# Refining a minibinder against a cyanovirin-N domain protein

The target was a cyanovirin-N domain-containing protein from Aspergillaceae, possibly one domain of a longer chain.

Target sequence: MAGDWQLSSKDAYIEPRGGHTILKALCRNERGQWVHSELDLDDHIGDEHSAQGLTWQKRGFTKNAHDIRFGFEGAGDDQPVLRATVYGNSQANINTREHIRNINGHLEFDLAPL

Starting binder sequence: QETLLDFLRRLARRNYLRLRKAYGEDEAAIREDLRESYRIYRAVGKYEGISEEEYVDYYMREIRALRAA

The site spanned target strands bearing Y13, L26, W34, H36 and F72, and loops bearing the charged K10, D11 and D77. The 69-residue binder faced it mainly with its first two helices. All structures and binding effects described here were computed rather than measured. Each variant was made from, and compared with, the best design so far, called the incumbent.

## 1. R14→W/S37→F

In binder helix 1, R14 hydrogen-bonded to the target backbone at Q6 and D77 and rested against F72. In helix 2, S37 hydrogen-bonded to target K10. The complex bearing R14→W/S37→F was predicted to be far looser than the starting one. No reliable pose emerged. Bulky aromatics may have disrupted the polar contacts, but neither substitution could be blamed individually.

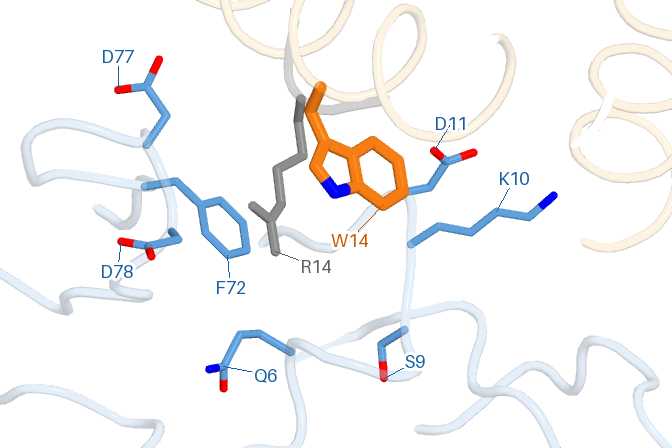
R14→W overlaid on the earlier pose, with the old side chain gray, the new one orange, and target residues including Q6, F72 and D77 blue. Here and below, any dashes link polar atoms that lie close in one sampled model; a bond that most other predictions lack is treated as absent in the text.

## 2. D33→N

Binder D33, in helix 2, formed a salt bridge with target K10. The D33→N change seemed to hurt predicted binding badly. Asparagine only grazed K10, and binder R14 rearranged its backbone contacts. Since the substitution preserved size, the negative charge was probably what mattered.

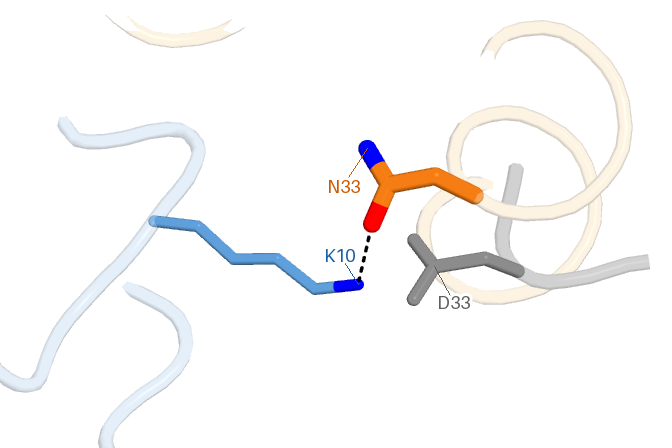
D33→N beside target K10.

## 3. F7→L/D33→N

Binder F7, in helix 1, lay against target Y13, while D33 paired with target K10. In the modelling, F7→L/D33→N appeared to compromise binding severely. The binder could not be placed confidently. Neutralizing D33 had already been costly alone, so the leucine's effect remained unclear.

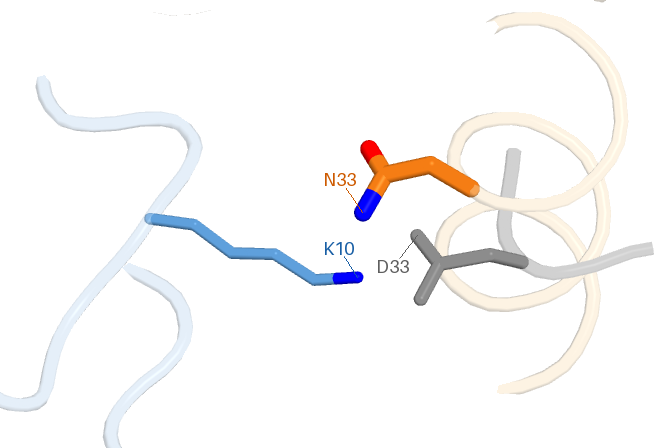
The D33→N substitution of this pair, with target K10.

## 4. R10→V/E36→V

Binder R10, in helix 1, only brushed target F70, and E36, in helix 2, only brushed target W34. The complex with R10→V/E36→V was predicted to be much looser. V10 made no persistent contact, V36 still skimmed W34, and hydrogen bonds shifted elsewhere. These contacts did not explain so large a loss, though valine's poor fit to helices may have contributed.

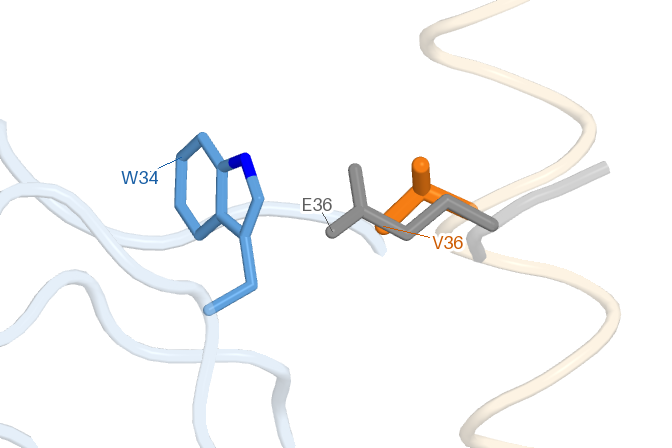
E36→V beside target W34.

## 5. Y41→V

Binder Y41, in helix 2, hydrogen-bonded to the target's D11 backbone and nestled among D11, Y13, A25, L26 and H36. The Y41→V change seemed to do great harm to modelled binding. Valine reached only L26, and the pose shifted. The short side chain probably could not fill the space the ring had occupied.

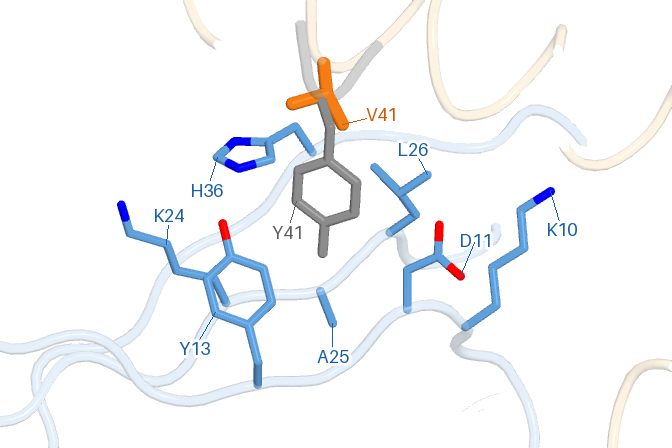
Y41→V among target D11, Y13, A25, L26 and H36.

## 6. R14→N

Binder R14 reached the target backbone at Q6 and D77 and leaned on F72. By computation, R14→N appeared to boost binding, and this variant became the incumbent. Asparagine gave up those hydrogen bonds but kept the F72 contact, while binder E36 gained a salt bridge to target K10 and a hydrogen bond to W34. A compact residue here may have let helix 2 settle more favorably.

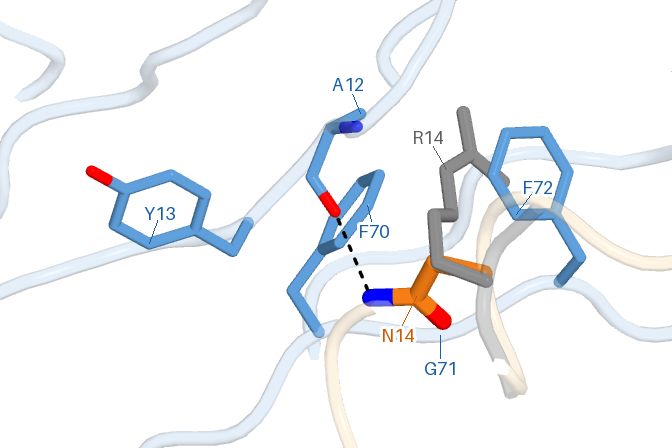
R14→N near target A12, F70 and F72, with the old binder overlaid on the new pose.

## 7. Y41→F

In the new incumbent, binder Y41 sat against target L26 and H36. The complex bearing Y41→F was predicted to be about as tight, and the substitution was not kept. Phenylalanine touched target D11, Y13, L26 and H36. Alongside the valine result, this suggested that the ring mattered more than the hydroxyl in this background.

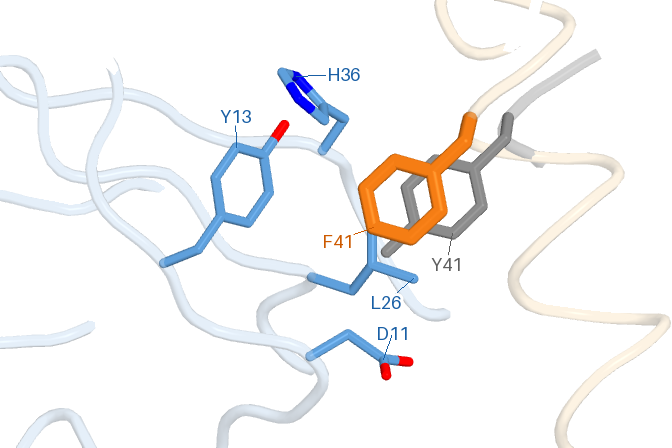
Y41→F with target D11, Y13, L26 and H36.

## 8. S37→D

Binder S37 hydrogen-bonded to target K10. The S37→D change seemed to weaken predicted binding sharply. Aspartate formed a salt bridge with K10 and touched L26, but sat near the target's negative D11. Binder E36 also lost its bonds to K10 and W34. Repulsion and competition for the lysine probably outweighed the new pairing.

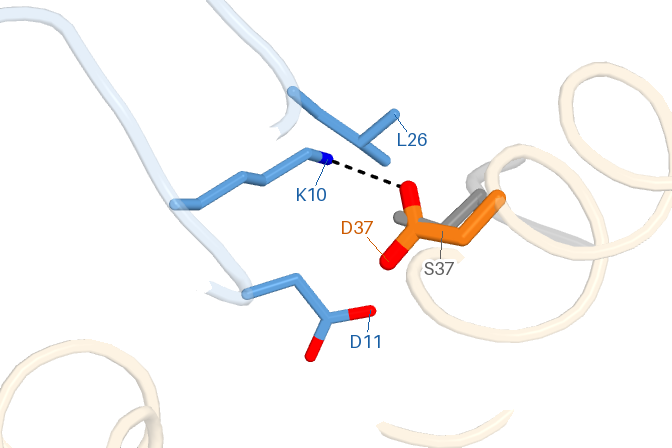
S37→D with target K10, D11 and L26.

## 9. N15→S/Y59→F

Binder N15, in helix 1, and Y59, in helix 3, both hydrogen-bonded to target D11, and N15 also pressed against it. In the calculations, N15→S/Y59→F appeared to compromise binding. Serine scarcely reached D11, phenylalanine had no lasting target contact, and binder E36 lost its bond to target W34. Depriving the D11 carboxylate of donors was a plausible cause.

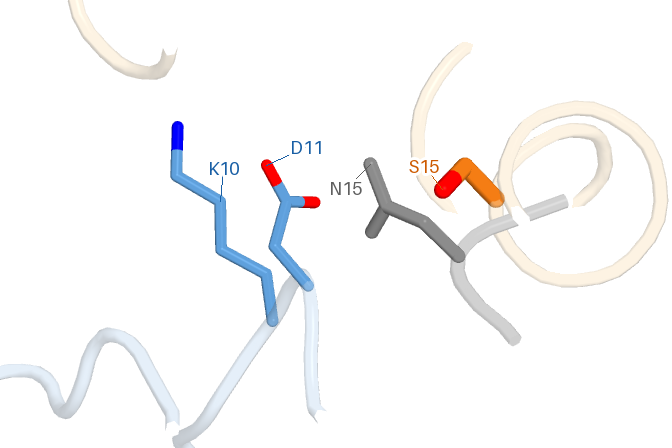
The N15→S substitution of this pair, with target K10 and D11.

## 10. E36→R/Y41→F

Binder E36 bonded to target K10 and W34, while Y41 contacted target L26 and H36. The complex with E36→R/Y41→F was predicted to be far looser. No dependable pose was found. Because Y41→F alone had been neutral in this incumbent, the charge reversal beside K10 was the likelier cause.

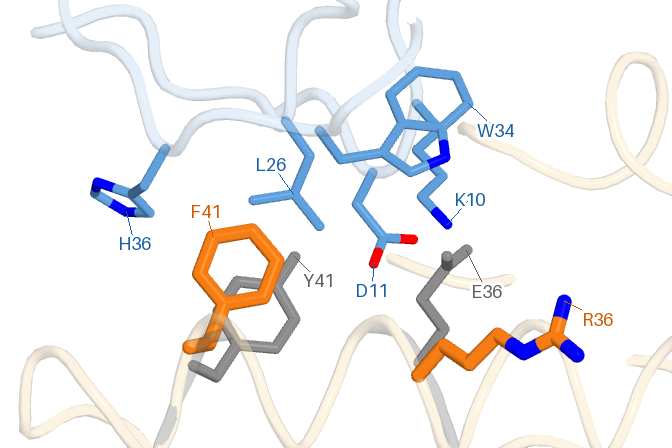
E36→R/Y41→F overlaid on the earlier pose, with target K10, L26, W34 and H36.

## 11. R18→Q

Binder R18, in helix 1, lay against target K10 although both were positive. The R18→Q change seemed to hurt computed binding. Glutamine hydrogen-bonded to the target's S9 backbone, but binder E36 lost its bond to target W34. Arginine's packing may have been worth more than its repulsion cost.

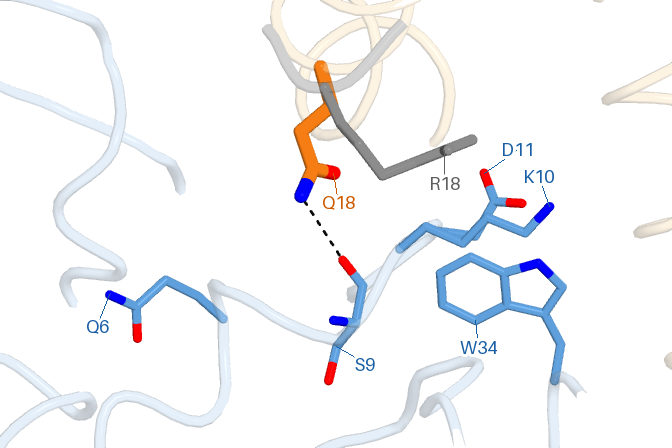
R18→Q near target S9, K10 and W34.

## 12. N15→S

Binder N15 both touched and hydrogen-bonded to target D11. In the modelling, N15→S alone appeared to weaken binding. Serine kept a hydrogen bond but lost the packing, and the bond from binder E36 to target W34 disappeared again. Asparagine's longer reach probably fitted D11 better.

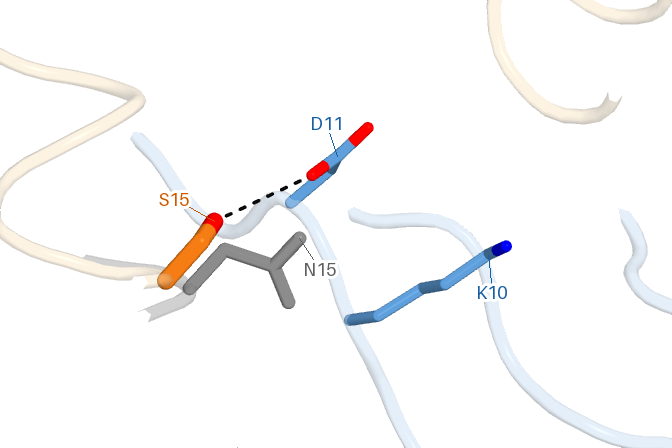
N15→S alone, with target K10 and D11.

## 13. I40→G/Y55→K

Binder I40, in helix 2, covered target L26 and W34, while Y55, in helix 3, just grazed target D11. The complex bearing I40→G/Y55→K was predicted to be much looser. Its pose was uncertain. Glycine may have removed hydrophobic contact and destabilized the helix, though its effect was not separated from the lysine's.

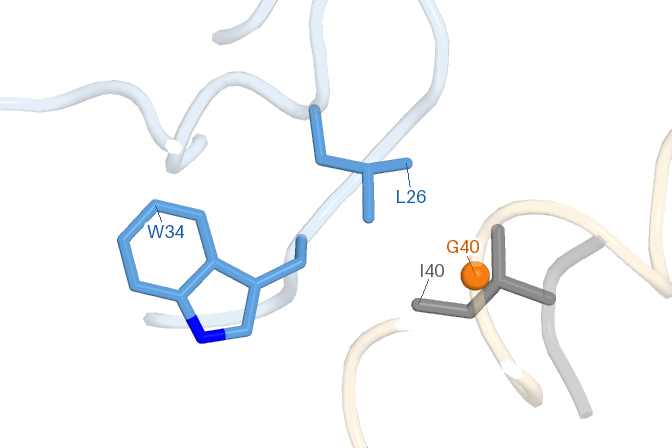
I40→G beside target L26 and W34.

## 14. I40→V/K46→Y

Binder I40 contacted target L26 and W34, while K46, in a binder loop, hardly met target Y13. The I40→V/K46→Y change seemed to help predicted binding, and both substitutions joined R14→N in the incumbent. Valine kept the W34 contact, while tyrosine hydrogen-bonded to target K24 and H36 and lay against the latter. Those new contacts offered a plausible explanation, but neither substitution was tested alone.

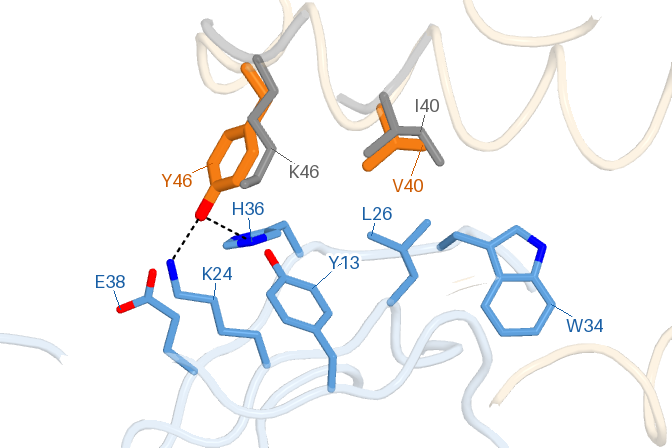
I40→V/K46→Y with target K24, L26, W34 and H36.

## 15. L34→R/Y41→F

Binder L34, in helix 2, had no consistent target contact. Y41 now hydrogen-bonded to target D11 and touched D11, L26 and H36. By computation, L34→R/Y41→F appeared to compromise binding heavily. No trustworthy pose emerged to show whether the added charge, the missing hydroxyl or both were responsible.

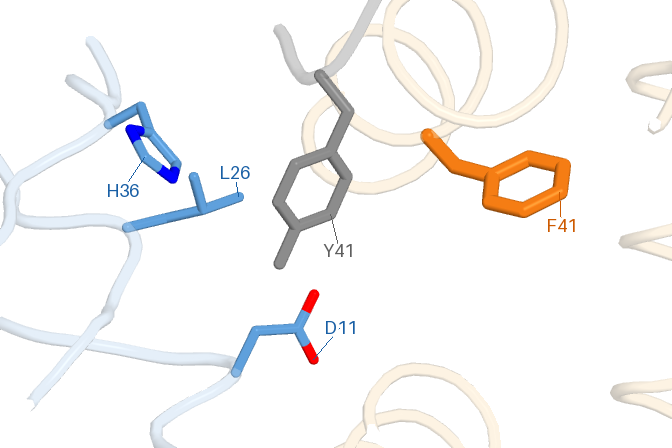
Y41→F overlaid on the earlier pose, with target D11, L26 and H36.

## 16. L34→R

Binder L34, which made no regular contact with the target, was next replaced alone. The complex with L34→R was predicted to be looser. Arginine formed a salt bridge with target D11 but approached the positive K10, and binder Y59 lost its bond to D11. That exchange was probably unfavorable. The loss was milder than with Y41→F added, suggesting that the Y41 hydroxyl had become useful in this incumbent.

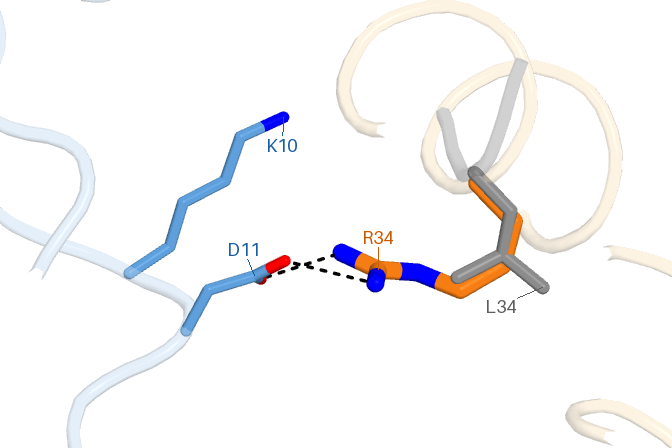
L34→R with target K10 and D11.

## The final design and what the target wants

The best design carried R14→N/I40→V/K46→Y. It was predicted to bind far better than the starting design, with a confidently modelled interface.

Final binder sequence: QETLLDFLRRLARNNYLRLRKAYGEDEAAIREDLRESYRVYRAVGYYEGISEEEYVDYYMREIRALRAA

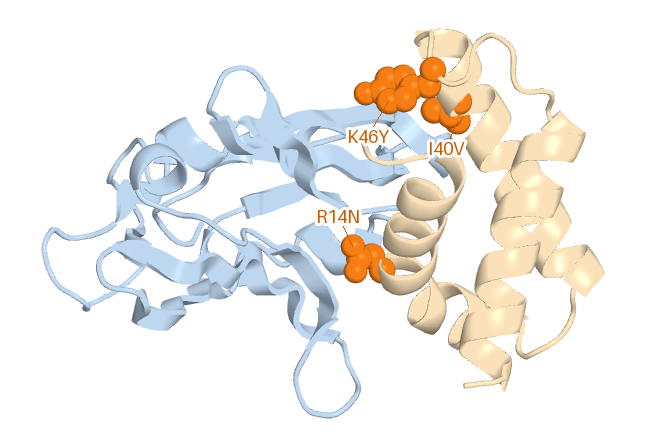
The final complex, with the target pale blue, the binder pale orange, and side chains that differ from the start as orange spheres.

Around target K10, the predictions favored acidic residues at binder positions 33 and 36 and a small, neutral hydrogen-bonding residue at 37. The neighboring target D11 was best served by neutral donors: binder N15, Y41 and Y59. Because K10 and D11 carried opposite charges side by side, a new charge that paired with one risked repelling the other, as with S37→D and L34→R.

Across the target strands, the predictions favored an aromatic ring at binder position 41, against L26 and H36, and a compact asparagine at 14, beside F72. Valine at 40, on target W34, was favored together with tyrosine at 46, reaching target K24 and H36. Binder F7, L11 and V44 completed the hydrophobic face, though none was varied alone.

The predictions argued against neutralizing binder D33, shortening N15, replacing the Y41 ring with valine, or exchanging R18 for glutamine. With less certainty, since these came in pairs, they also disfavored bulky aromatics at 14 and 37, valines at 10 and 36, a positive charge at 36, and glycine at 40.